Reading mutations in a minibinder for an exonuclease domain

The target is an exonuclease domain-containing protein from the Microgenomates group: MTYSFVDIETTGTSTRHDRIIEIGILRVENDKIVKKYNQLINPETHVSPFITQITGIIPDDLEDAPTFEIVKDEVYELLRDSIFVAHNVRFDHGFLKNEFKRFDMQFSMKQLCTVRLSRTLFPEHRHHNLDAIIERFNITCTN

The starting binder is a 65-residue miniprotein: QEGEYNIFLFAIFFKLSRRRSSEEEAKKAFKEIRKAAKKFAEKSGNSSFFPFESLIEQLFDFIFR

The site on the target spans strands bearing Phe5, Asp7, Glu22 and Leu26, a loop around Asp31, and a largely hydrophobic helical region including Leu121, Leu130, Ile133 and Phe137. Every structure and binding outcome described here is computed, not measured. Each candidate carries mutations in the binder and is compared with the baseline, the best design so far.

What does K15R do in the binder's first helix? Predicted affinity is essentially unchanged. Lys15 forms a salt bridge with target Asp7 and lies against target His87 and Leu130. Arginine keeps the bridge but gives up the latter contacts, suggesting that positive charge matters more here than exact shape.

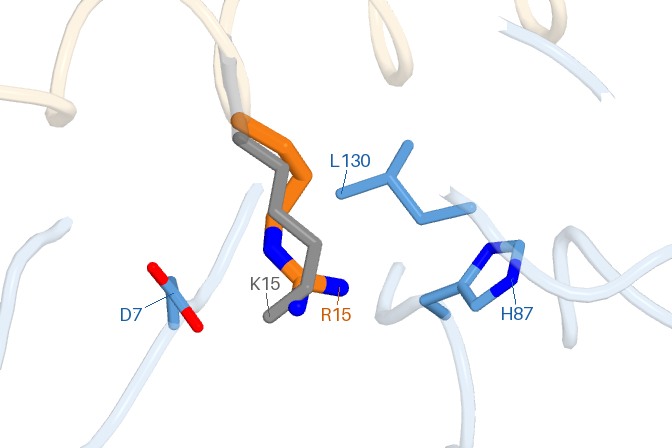
K15R near target Asp7, His87 and Leu130, with the old side chain gray, the new one orange and target residues blue. Dashes in these pictures mark polar contacts in a single prediction; some don't hold up in repeat predictions, and the text doesn't count them.

How does F14Y/R19K fare? It is expected to leave affinity about level. Binder Phe14 rests on target Phe5, Val6 and Gly24 through Leu26; tyrosine trades some of this packing for hydrogen bonds to the backbone of target Gly24 and Ile25. Lys19 loses the arginine's salt bridge to target Asp131. Gains and losses may cancel, and the baseline stays.

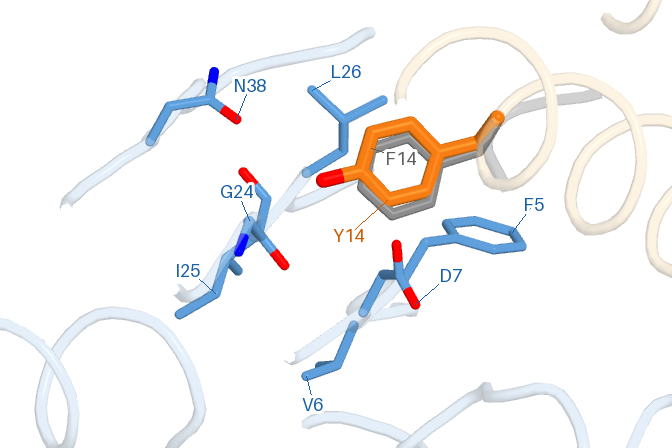
F14Y beside target Phe5, Gly24, Ile25 and Leu26.

What follows from L16P? It is predicted to diminish binding. Leu16 touches target Ile134 from the binder's first helix, whereas the proline candidate cannot be placed reliably on the target. Proline lacks a backbone amide hydrogen, so it probably disturbs the helix carrying much of the interface.

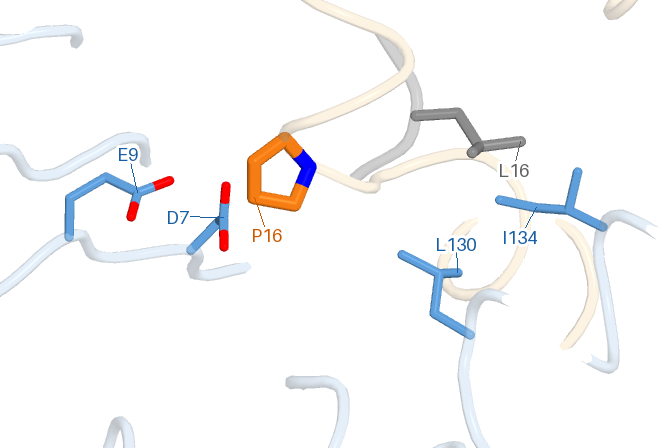
L16P overlaid on the earlier pose, near target Leu130 and Ile134.

What about E32V/L55W, in the second and third helices? Predicted affinity holds steady. Binder residue 32 shifts from target Asn138 to the hydrophobic Ile139. Trp55 keeps the leucine's contacts with target Val28 and Asp31, swaps target Lys32 for Phe5, and hydrogen-bonds to the Asp31 backbone. These new interactions bring no net advantage.

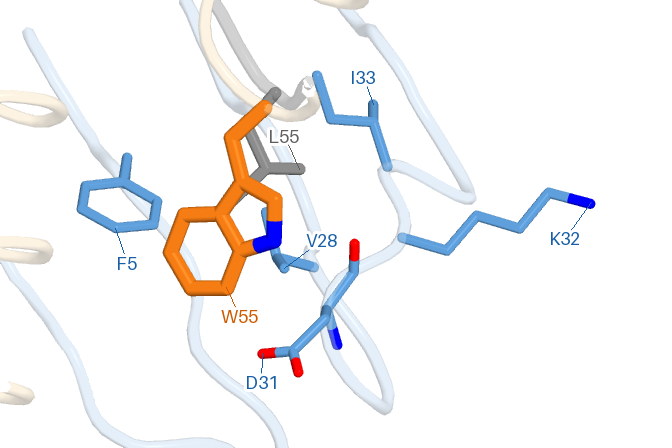
L55W among target Phe5, Val28, Asp31 and Lys32.

Does F40W, in the second helix, make a difference? Binding is predicted to stay much the same. Neither ring contacts the target consistently, which may explain the indifference, although binder Phe14 and Phe62 lose touch with target Ile25 and Ile33, respectively.

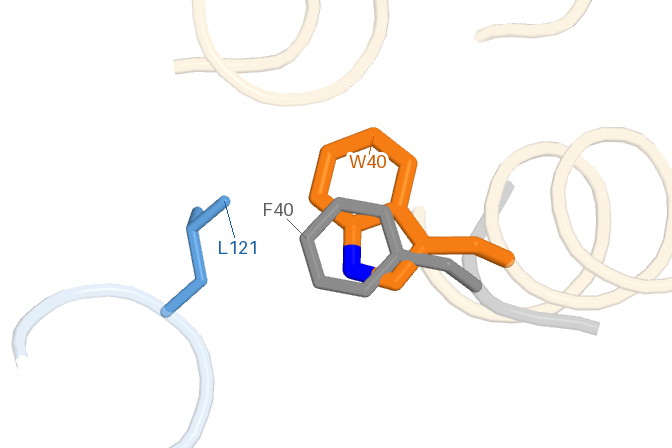
F40W with target Leu121.

How does R20N/I33F compare? No real change in affinity is expected. In a binder loop, Arg20 pairs with target Glu22 and hydrogen-bonds to the target Thr55 backbone; asparagine only grazes target Thr142. Binder residue 33, previously without a stable contact, now reaches target Phe137 and Ile139. Hydrophobic gains may offset the polar losses.

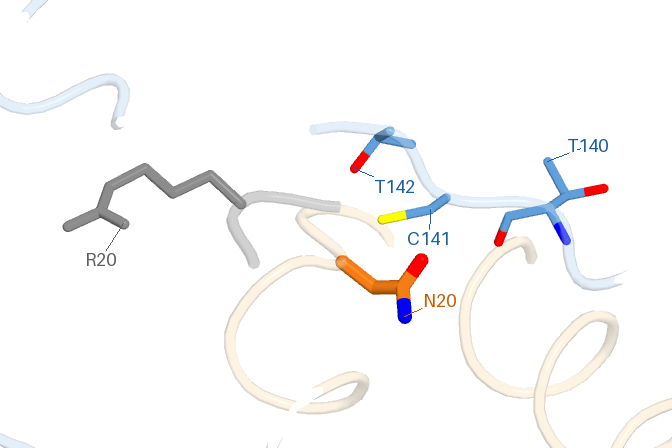
R20N near target Thr140, Cys141 and Thr142, with the old binder overlaid on the new pose.

What is the effect of F10V/K35A? Predicted affinity stays where it was. In the first helix, Phe10 covers target Phe5 and Leu26, while the smaller valine reaches only Phe5. Binder residue 35 has no lasting target contact in either form.

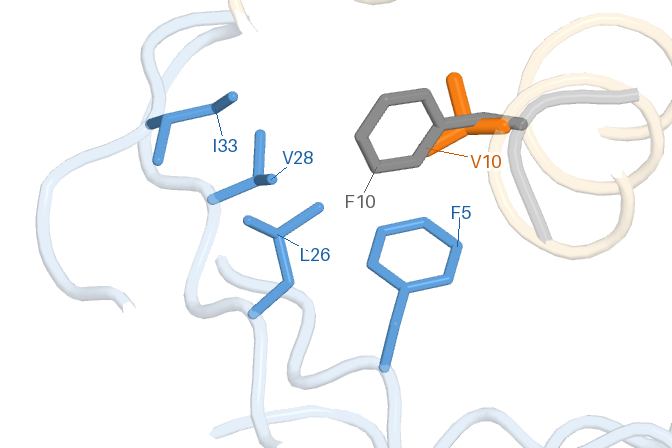
F10V near target Phe5 and Leu26.

What happens with Y5F, near the start of the first helix? It is predicted to have little effect on binding. Tyr5 leans on target Leu121 and Phe122, and phenylalanine holds neither steadily. A new salt bridge from binder Lys43 to target Glu124 may help compensate.

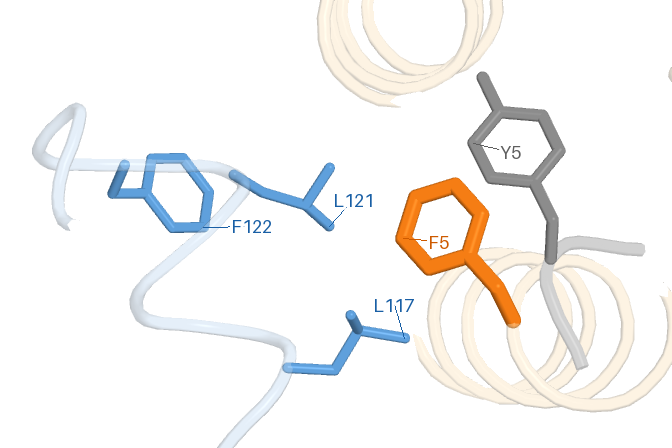
Y5F beside target Leu117, Leu121 and Phe122.

Where does F10L leave the design? Expected affinity is about the same. Like valine, leucine keeps target Phe5 and lets go of target Leu26. Together these candidates suggest that binder position 10 can manage with a smaller hydrophobic side chain.

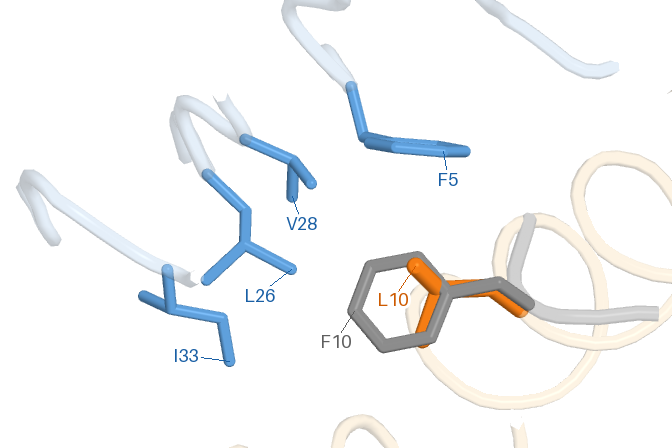
F10L near target Phe5 and Leu26.

What comes of A11I/L59I? Predicted affinity decreases. Binder Ala11 sits against target Phe5, and Leu59, in the third helix, against target Leu26; the candidate has no dependable modelled pose. Isoleucine might crowd the space alanine occupies, or its branching might fit poorly at 59, but the two effects cannot be separated.

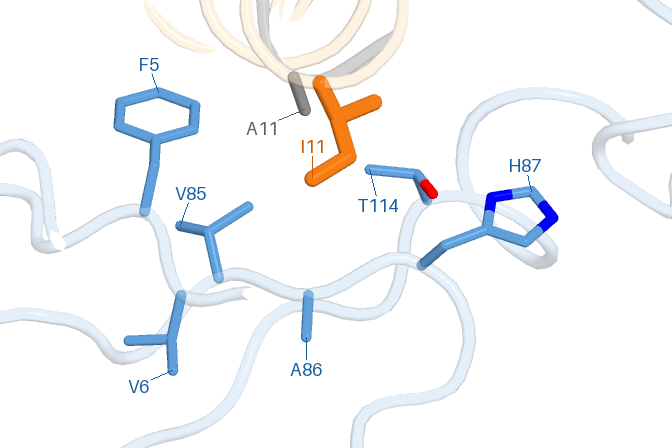
A11I among target Phe5, Val6, Val85 and His87.

How does Y5I perform? It is expected to be neutral for affinity. Isoleucine takes over the tyrosine's contacts with target Leu121 and Phe122, so an aliphatic side chain seems adequate here. The starting design remains the baseline.

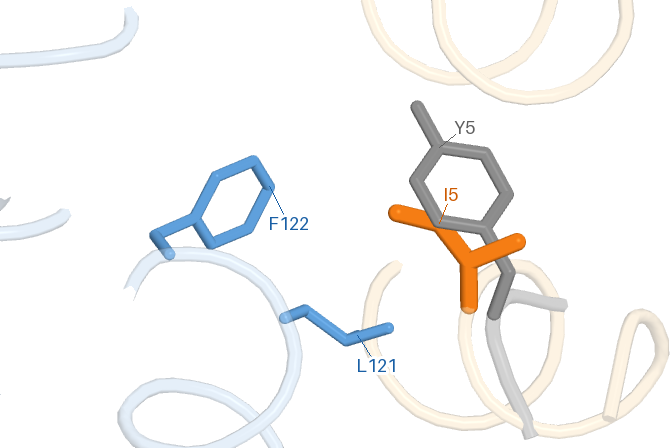
Y5I beside target Leu121 and Phe122.

What does L9F do in the first helix? It is predicted to boost binding greatly. Leu9 reaches only target Phe137, whereas phenylalanine touches both Phe122 and Phe137. The larger ring plausibly fills the space between these aromatic residues and buries more hydrophobic surface. Binder Glu4 also gains target Leu121, and Glu32 hydrogen-bonds to the target Thr140 backbone. This candidate becomes the baseline.

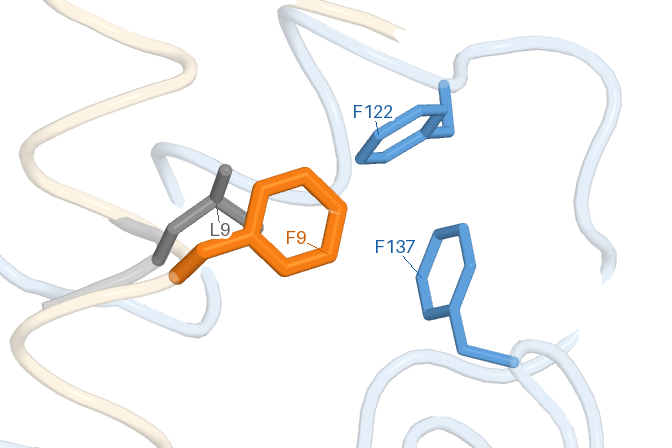
L9F with target Phe122 and Phe137.

And F9R at the same position? Predicted affinity decreases sharply. Arginine keeps neither of the ring's contacts with target Phe122 and Phe137, and binder Glu4 and Lys15 lose contacts too. A charged group appears poorly suited to this oily patch, so Phe9 stays.

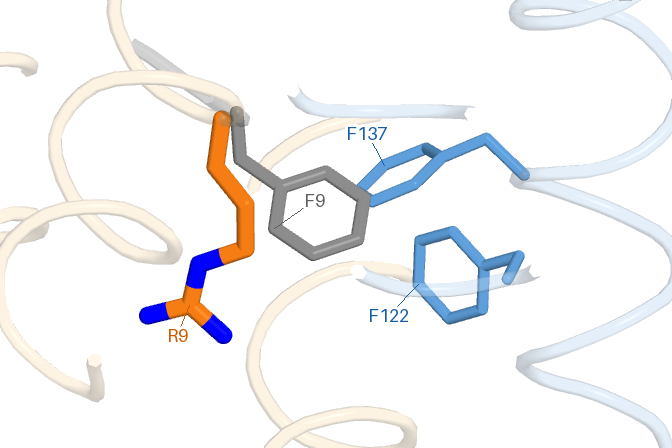
F9R with target Phe122 and Phe137.

What is the result of P51W, in the loop before the third helix? It is expected to reduce affinity. Tryptophan retains the proline's contact with target Asp31 and adds a hydrogen bond, but neighboring binder Phe50 comes away from target Tyr3 and Phe5. The rigid proline may be what holds Phe50 in place.

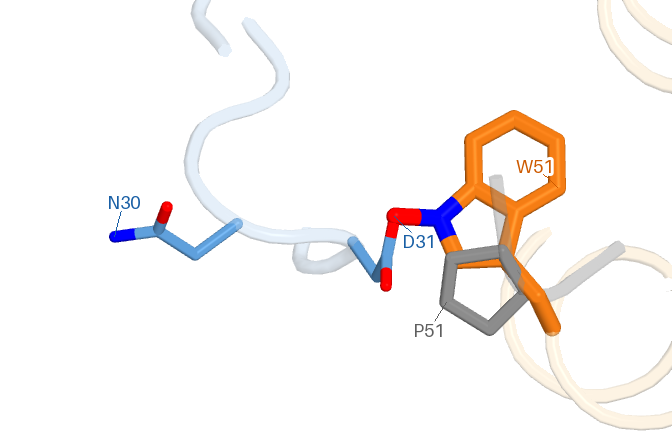
P51W beside target Asn30 and Asp31.

How does E25L, in the second helix, turn out? Predicted affinity increases. Glu25 both touches and hydrogen-bonds to target Thr142; leucine keeps only the packing. Binder Glu32 also loses its hydrogen bonds to target Thr140, while Phe8 regains target Thr114. The contacts do not readily explain the gain, though leucine may favor the helix and cost less to bury than a charge. The baseline now carries L9F/E25L.

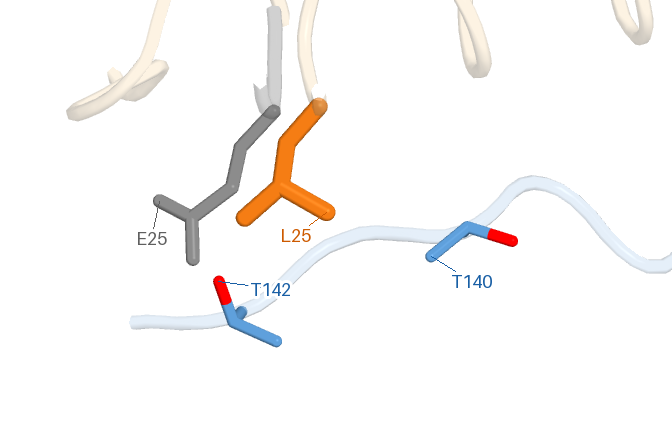
E25L near target Thr140 and Thr142.

What does Y5F do on this baseline? It is predicted to diminish binding markedly. Phenylalanine lies on target Leu121 and Phe122 just as tyrosine does, although binder Leu25 loses target Thr142. The contacts leave so large a drop unexplained. Since the same mutation was neutral earlier, its effect seems to depend on the rest of the binder.

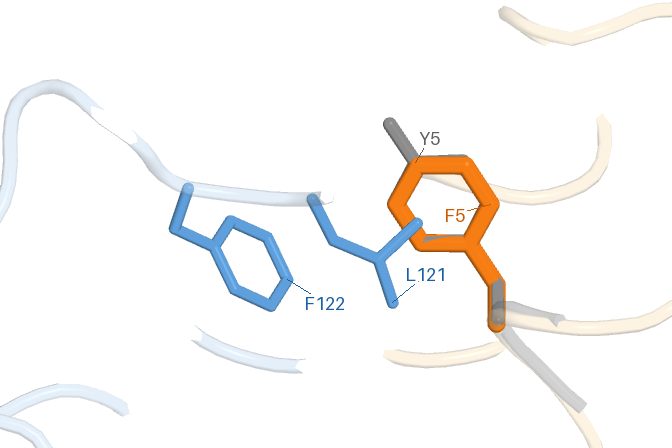
Y5F beside target Leu121 and Phe122.

How about Q58Y, in the third helix? It is expected to reduce affinity substantially. Gln58 hydrogen-bonds to the backbone of target Asp31 and Ile33, whereas tyrosine only rests against Ile33. Binder Phe50 again loses target Tyr3 and Phe5. The glutamine amide, able to donate and accept hydrogen bonds, probably anchors this end of the interface.

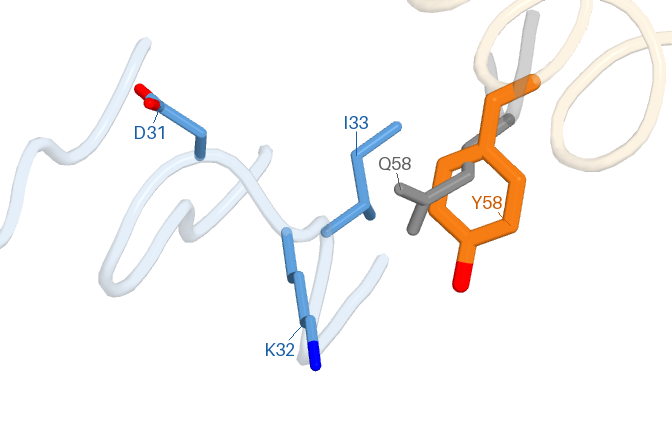
Q58Y beside target Asp31, Lys32 and Ile33.

What does F62L/I63M do near the binder's C-terminus? The pair is predicted to boost binding. Leu62 meets target Ile33 and Lys36 as phenylalanine did, and binder residue 63 makes no consistent target contact before or after. Binder Phe14 picks up target Asp7, while Phe8 and Leu16 lose target Thr114 and Leu130, respectively. The contacts offer no clear cause, and neither mutation can be credited alone. Both are carried forward.

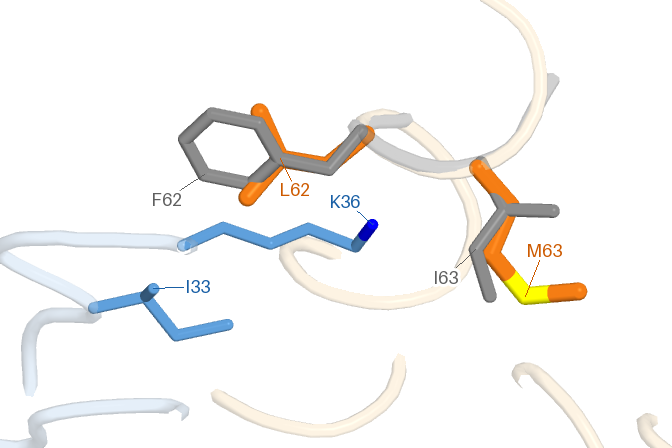
F62L/I63M with target Ile33 and Lys36.

The best design overall carries L9F/E25L/F62L/I63M, with a confidently modelled interface and predicted affinity far above the start: QEGEYNIFFFAIFFKLSRRRSSEELAKKAFKEIRKAAKKFAEKSGNSSFFPFESLIEQLFDLMFR

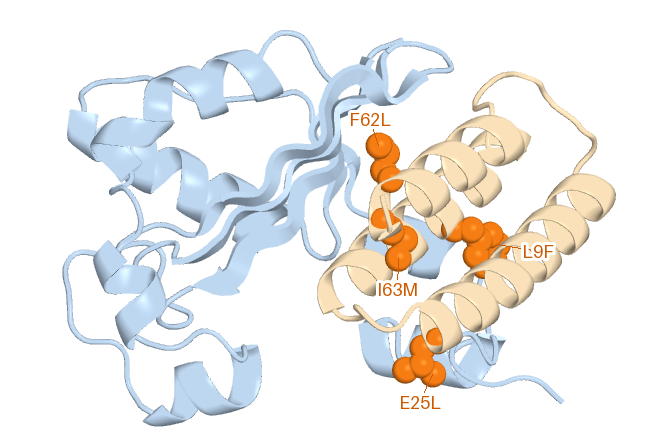
The final complex, with the target pale blue, the binder pale orange and side chains that differ from the start as orange spheres.

The predictions favor a binder whose first helix presents a broad hydrophobic face. Phenylalanine at position 9, touching target Phe122 and Phe137, gives the largest gain. Binder Phe8, Ile12 and Leu16 cover the target's helical region, while Phe10, Ala11 and Phe14 cover its strands, with smaller hydrophobic residues tolerated at 10. Positive side chains at binder positions 15 and 18 complement target Asp7, and Arg18 also pairs with target Glu22.

Elsewhere on the binder, the models favor leucine over glutamate at 25, Pro51 beside the Phe50 contact, glutamine at 58 for backbone hydrogen bonds, and Leu62 together with Met63. Tyrosine is the safer choice at 5. They disfavor arginine at 9, proline at 16, isoleucines at 11 and 59 together, and large aromatic rings at 51 or 58.